# A minibinder for an EF-hand protein from Perkinsus olseni

The target is an EF-hand domain-containing protein from Perkinsus olseni, possibly just one domain of it. Its site combines helical residues Glu68, Gln69, Trp72 and Glu73 with loops carrying Asp75 to Leu78 and Gly100 to Pro103.

Target sequence: MVQPSAAASKTDQPAAPPGPRKVTSVELEGLRRVFDWIDTKKDGVLDFEEVLSAFYRVGYRPSKADVEQYIWEVDDDLDGTVSWDELLVMYQRCILDKTGLEPRGLFTLIEFLL

Starting binder, 73 residues: QPSEKELRENLEGAKRLKARLWAKLRDIPPSLHPKYRREMMPFVERLMARPELTEAQMQAKGRQFVADFIAAQ

Predicted complex (target, then binder):
Amino acid sequence: MVQPSAAASKTDQPAAPPGPRKVTSVELEGLRRVFDWIDTKKDGVLDFEEVLSAFYRVGYRPSKADVEQYIWEVDDDLDGTVSWDELLVMYQRCILDKTGLEPRGLFTLIEFLL
Amino acid sequence: QPSEKELRENLEGAKRLKARLWAKLRDIPPSLHPKYRREMMPFVERLMARPELTEAQMQAKGRQFVADFIAAQ
């Protein structure tokens, strides 16, 4: 195999495979850390107060209506909270989203905290 | 007084309605997405408060919600 130039060798890595991408173990560790950081009540779900507080702690001041909307958009059980499973499903949907239609309000906070 | 089964079926119908309304964003101009998302939440919540609604009735009301949203723009 011919030794490529520095630019060519950097481009010889295979492109990311097409099709569904899974959350990596590094991402899972980060997501768990972020989830636990937001879940200050340690009750295993993220409620309105915890999510609003997380935004405040990173210096952002969304309206109460915005935070209610962000939670509602990923709340598959319609119980007003975000479980670990819902966070993970939301994250997977957003990283696979080719249309730009997935709700990204909570995803943006999570991604910033990773 | 609705049974636990009726409440569970109402909740499942609301989850499927929410998913369908979310999918309709493909048909809504992107500039209107923030307004549509903001109106969608209270609409679904109002239907959840009516446990007598069947899923078919929820879906029909959802189609009307989308039509009314588009017509009002």

All structures and outcomes here reflect a model's prediction of the interface, with nothing measured in a laboratory. Each step makes replacements in the best binder so far, the running best, and is judged against it.

## Helices 1 and 2 and the acidic surface

Step 1. What do R37L and E45R do together in helix 2?

Result: The pair is predicted to be very harmful. Binder Arg37 starts with a salt bridge to target Glu73 and a backbone hydrogen bond to Gln69, while binder Glu45 hydrogen-bonds to Trp72. The variant has no reliable placement. Leucine cannot form the salt bridge, but either replacement could be responsible.

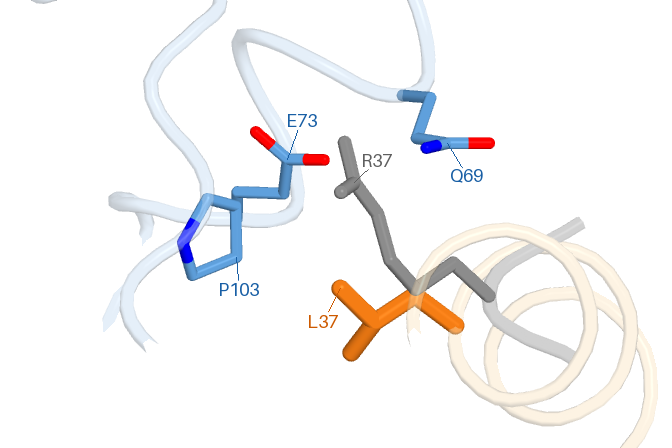
R37L near target Gln69, Glu73 and Pro103, with the old side chain gray, the new one orange and target residues blue. Each close-up shows one of several predicted models, with close polar atoms joined by dashes; only those that persist from model to model count as bonds in the text.

Step 2. How does K5E, early in helix 1, fare?

Result: It is a predicted gain and enters the running best. Neither lysine nor glutamate keeps in contact with the target here, so contacts do not explain it.

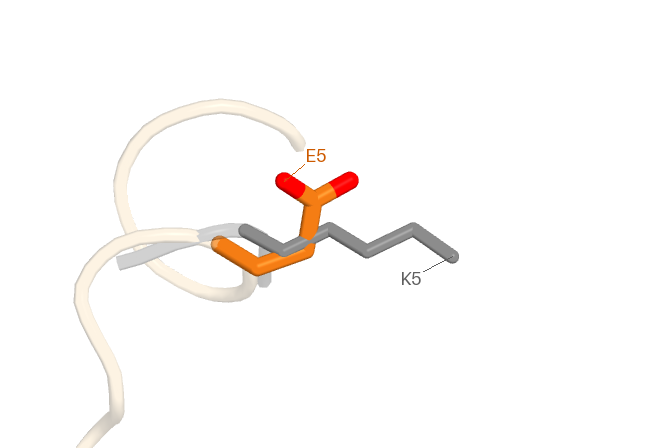
K5E, with no target residue near enough to draw.

Step 3. What about R38E, a charge reversal in helix 2?

Result: This is expected to hurt badly. Binder Arg38 only grazes target Gln69, yet with glutamate the model cannot settle on a binding position. Giving up a positive charge near such an acidic surface is a plausible cause.

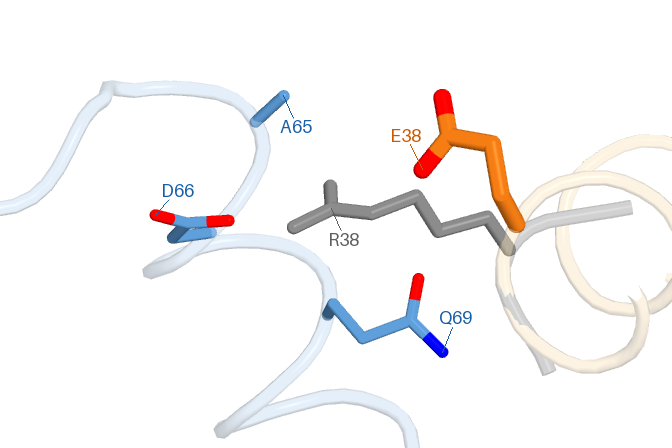
R38E overlaid on the earlier pose, near target Ala65, Asp66 and Gln69.

## Around Trp72 and Leu78

Step 4. What happens with K18I in helix 1?

Result: The predicted loss is large. Binder Lys18 hydrogen-bonds to the backbone of target Trp72 and Asp75 while lying against Trp72, Glu73 and Leu78. Isoleucine's side chain cannot donate hydrogen bonds, which probably explains why the complex becomes uncertain.

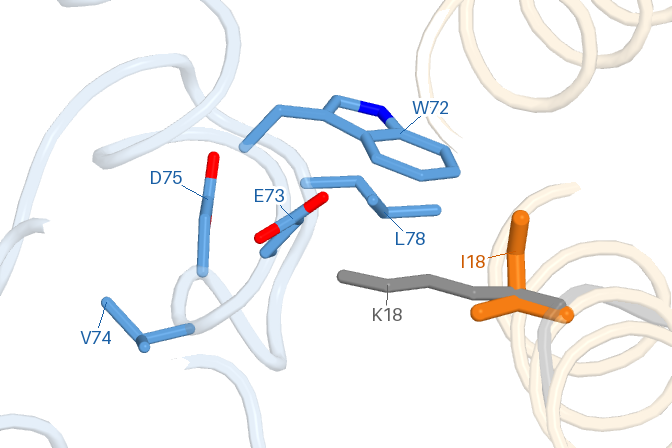
K18I overlaid on the earlier pose, near target Trp72, Glu73, Asp75 and Leu78.

Step 5. How do L11M in helix 1 and V44Y and M48K in helix 2 fare?

Result: Together they are predicted to be very harmful, leaving no dependable pose. Binder Leu11 and Met48 normally rest on target Leu78, and Val44 on Trp72. A bulky ring or a new charge may disrupt this nonpolar patch, though the effects cannot be separated.

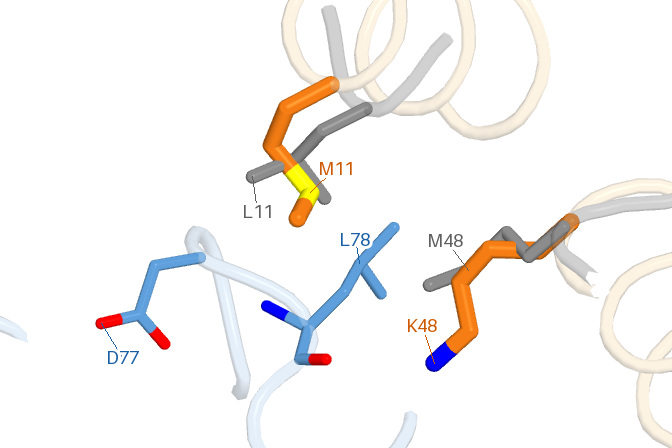
L11M and M48K overlaid on the earlier pose, near target Asp77 and Leu78.

Step 6. What comes of M41K in helix 2 with F65W in helix 3?

Result: The pair is expected to help, and both are kept. Binder Met41 lies against target Trp72 alone, whereas Lys41 also reaches Glu68 and Gln69. Lysine may suit a spot where an aromatic ring adjoins an acid, since it has a hydrocarbon stem and a positive tip. Binder Arg37 gains packing against Pro103, and Glu45 loses its hydrogen bond to Trp72. Binder residue 65 has no lasting target contact either way, but may share the credit.

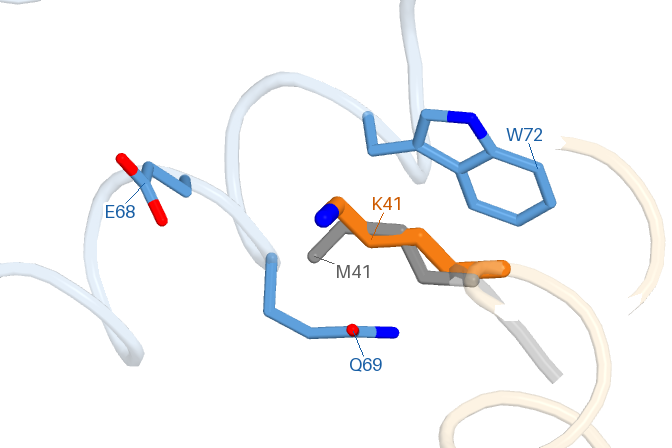
M41K beside target Glu68, Gln69 and Trp72.

Step 7. What follows from A14D in helix 1 with H33S and K41Y in helix 2?

Result: A large loss is predicted, with no convincing placement. Binder Ala14 and His33 only brush target Leu78 and Leu101, respectively, while Lys41 lies along Glu68, Gln69 and Trp72. Removing that lysine and adding an acid near the aspartate-rich loop are both possible causes.

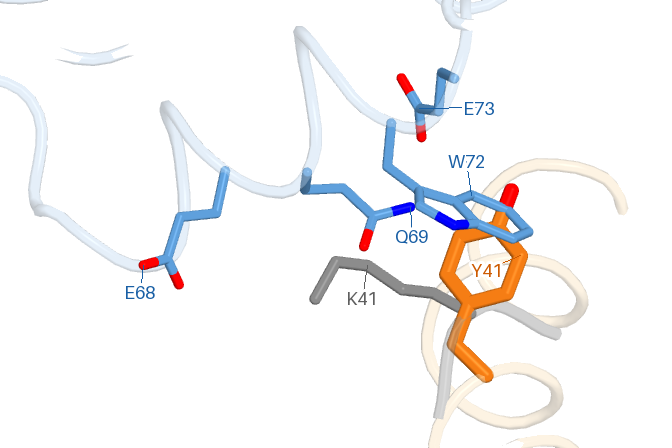
K41Y overlaid on the earlier pose, near target Glu68, Gln69, Trp72 and Glu73.

Step 8. How does the binder respond to K15R, K18N and E45H?

Result: These are expected to hurt severely, and the pose becomes unreliable. In the running best, Lys15 lies against target Asp77 and Leu78, and Glu45 just skims Trp72. Asparagine may be too short to reach the backbone as binder Lys18 does, although it is not tested alone.

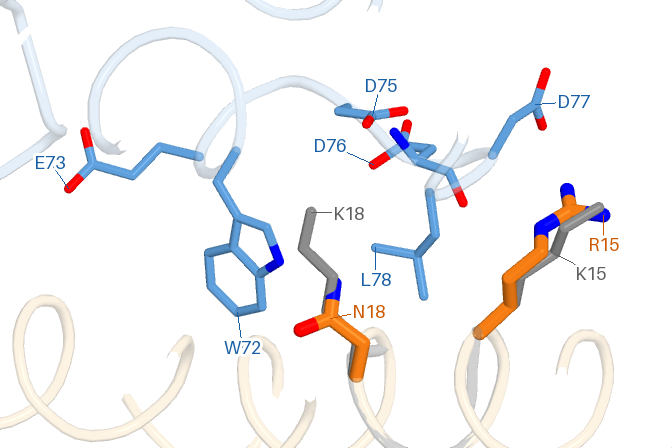
K18N and K15R overlaid on the earlier pose, near target Trp72 and Asp75 to Leu78.

Step 9. What is the effect of K18R, R37F and R38N?

Result: The combination is predicted to be very harmful, with no trustworthy pose. Binder Arg37 now hydrogen-bonds to target Gln69 and the Leu101 backbone and rests on Pro103; a phenylalanine side chain offers no hydrogen bonds. Asn38 removes a charge near Gln69. Arginine keeps the charge at binder position 18, but whether it could stand in for lysine remains open.

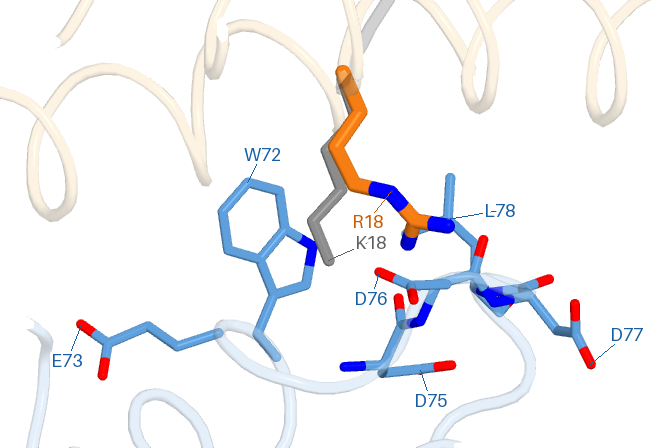
K18R overlaid on the earlier pose, near target Trp72, Glu73 and Asp75 to Leu78.

Step 10. How do L11R, R38T and M40Y fare?

Result: They bring a large predicted loss. Binder Leu11's packing against target Leu78 becomes a glancing arginine contact with Asp77 and Leu78, suggesting that a nonpolar side chain fits better. Thr38 still grazes Gln69, and Tyr40, like methionine, rests on Trp72. Binder Trp22 also loses its packing against Glu73, and Lys41 against Glu68 and Gln69.

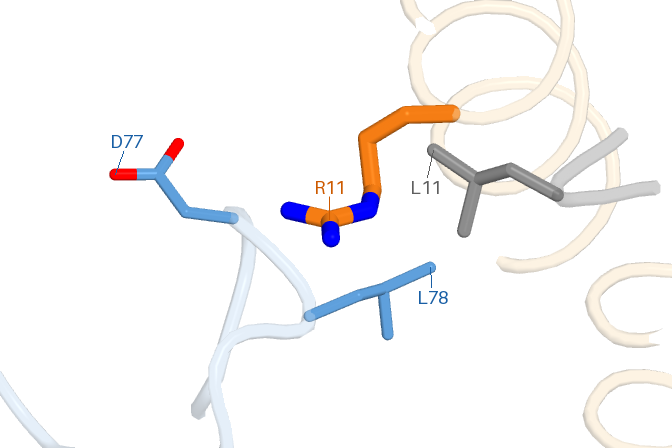
L11R beside target Asp77 and Leu78.

## The periphery and the loops

Step 11. What do E6M in helix 1 and E39Q and P42A in helix 2 do?

Result: The set is predicted to be helpful and joins the running best. None of these positions holds a target contact before or after. Elsewhere, binder Trp22 regains a hydrogen bond to the backbone of target Leu101, while Arg37 loses its packing against Pro103. Shedding negative charge or removing a helical proline might help indirectly.

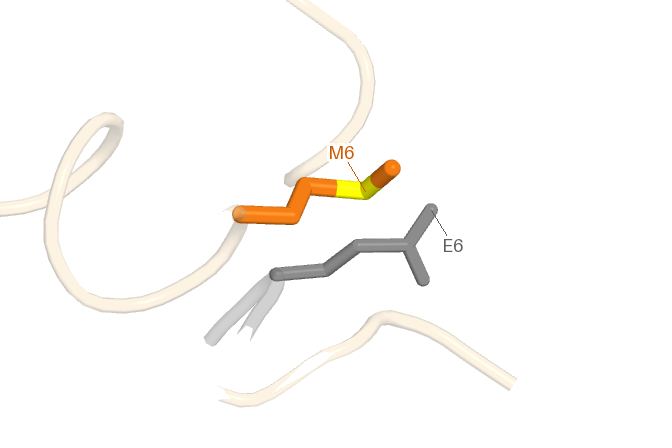
E6M, with no target residue close enough to show.

Step 12. What about N10H and R26Y in helix 1?

Result: The pair is expected to hurt. Binder Tyr26 settles against target Leu101, which Arg26 by now only brushes, and position 10 stays clear of the target. The closer packing does not explain the loss, though the missing positive charge might.

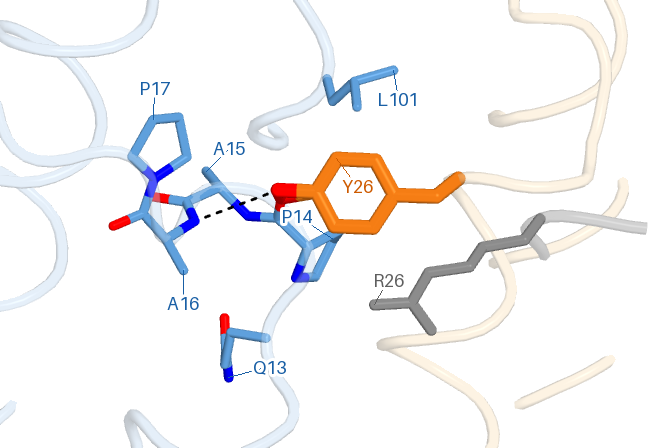
R26Y near target Leu101 and the stretch from Gln13 to Pro17.

Step 13. What happens with L11A and K15N in helix 1?

Result: The predicted loss is large, and the binder's position becomes uncertain. Binder Leu11 and Lys15 cover target Leu78, with Lys15 also meeting Asp77. Shortening both probably uncovers the leucine, and it removes a positive charge beside the aspartate.

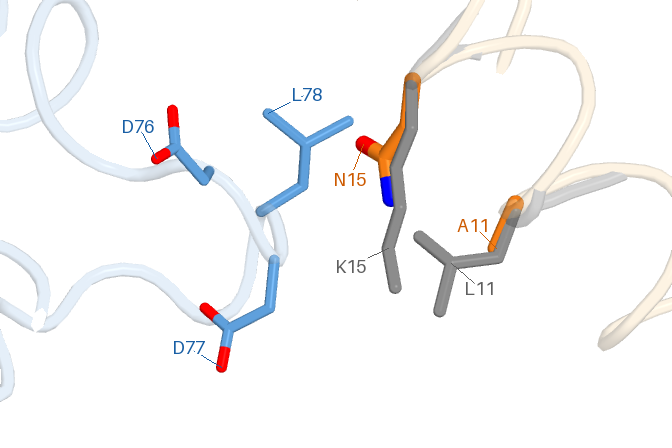
K15N and L11A overlaid on the earlier pose, near target Asp76, Asp77 and Leu78.

## From Glu68 to the Leu101 loop

Step 14. How do Q39E and K41R fare in helix 2?

Result: They are predicted to be harmful. Binder Arg41 keeps lysine's packing against target Glu68, Gln69 and Trp72 and adds a salt bridge to Glu68, while position 39 stays out of contact. Binder Lys18 gains packing against Leu78, but Trp22 loses its hydrogen bond to the Leu101 backbone.

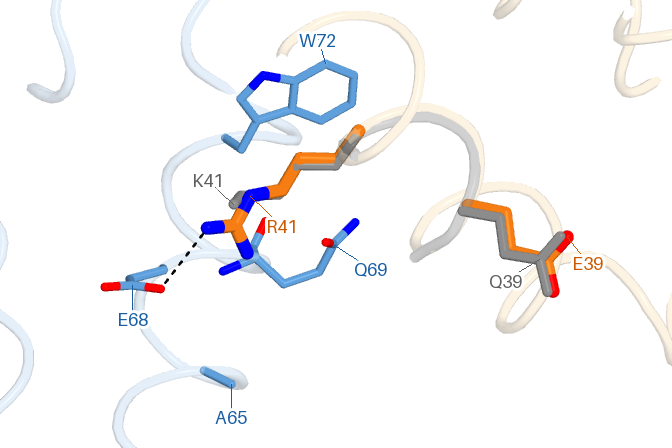
K41R and Q39E, with target Ala65, Glu68, Gln69 and Trp72.

Step 15. What comes of L25K in helix 1 with M40F in helix 2?

Result: These are expected to hurt considerably. Binder residue 25 trades a light touch on target Leu101 for one on Glu102, and Phe40 stays against Trp72. Binder Lys18 gains packing against Leu78, and Arg37 against Pro103. However, Trp22 and Arg37 both lose their hydrogen bonds to the Leu101 backbone, and Lys41 leaves Glu68, which may outweigh those gains.

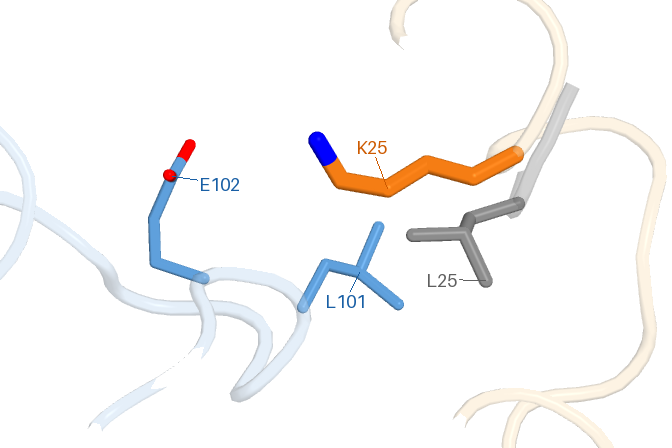
L25K beside target Leu101 and Glu102.

Step 16. What does K41R do alone?

Result: It is a predicted loss. Binder Arg41 preserves the packing and adds both a salt bridge to target Glu68 and a hydrogen bond to Gln69. The contacts do not explain the outcome, a reminder that extra bonds need not improve a design.

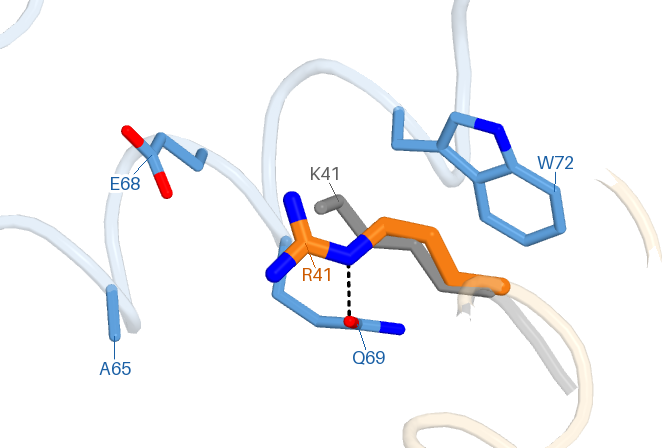
K41R beside target Ala65, Glu68, Gln69 and Trp72.

Step 17. And K41R with P34E, also in helix 2?

Result: This pair is predicted to be harmful. Binder Arg41 again pairs with target Glu68, and Arg38 gains a salt bridge to Asp66 and packing against Gln69. But where Pro34 has no steady contact, Glu34 sits close to target Glu73 and may repel it. Trp22 and Arg37 also lose their hydrogen bonds to the Leu101 backbone.

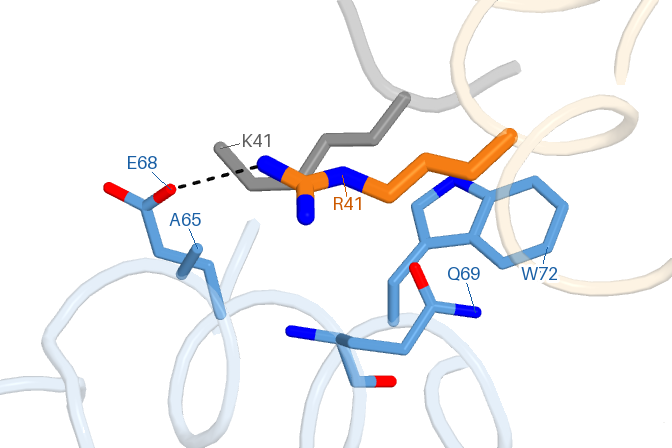
K41R near target Ala65, Glu68, Gln69 and Trp72.

## The interface as a whole

The best design comes from step 11 and carries K5E, E6M, E39Q, M41K, P42A and F65W. Its modelled interface is confident, and its predicted gain over the start is large.

Final binder: QPSEEMLRENLEGAKRLKARLWAKLRDIPPSLHPKYRRQMKAFVERLMARPELTEAQMQAKGRQWVADFIAAQ

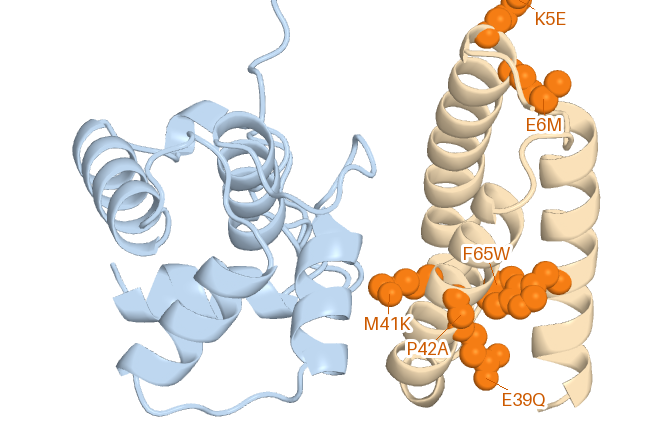
The final complex, with the target pale blue, the binder pale orange and side chains that differ from the start as orange spheres.

The predictions favor nonpolar cover for the target's hydrophobic residues: binder Leu11 and Met48 against Leu78, Met40 and Val44 against Trp72, and Trp22 against Pro103 and Glu73, with a hydrogen bond to the Leu101 backbone.

Around that cover, they favor long, positive side chains. Binder Lys18 bonds to the backbone of target Trp72 and Asp75, Lys15 lies by Asp77 and Leu78, and Arg37 pairs with Glu73 and reaches the Leu101 backbone. Position 41, spanning Glu68, Gln69 and Trp72, does better with lysine than arginine, and Arg38 is worth keeping despite its light contact.

Single replacements argue against isoleucine at binder position 18 and glutamate at 38. Less certainly, since these changes come in combinations, the predictions disfavor acids facing the site, shorter side chains at 11 and 15, a charge at 11 or 48, and aromatic rings at 40 or 44.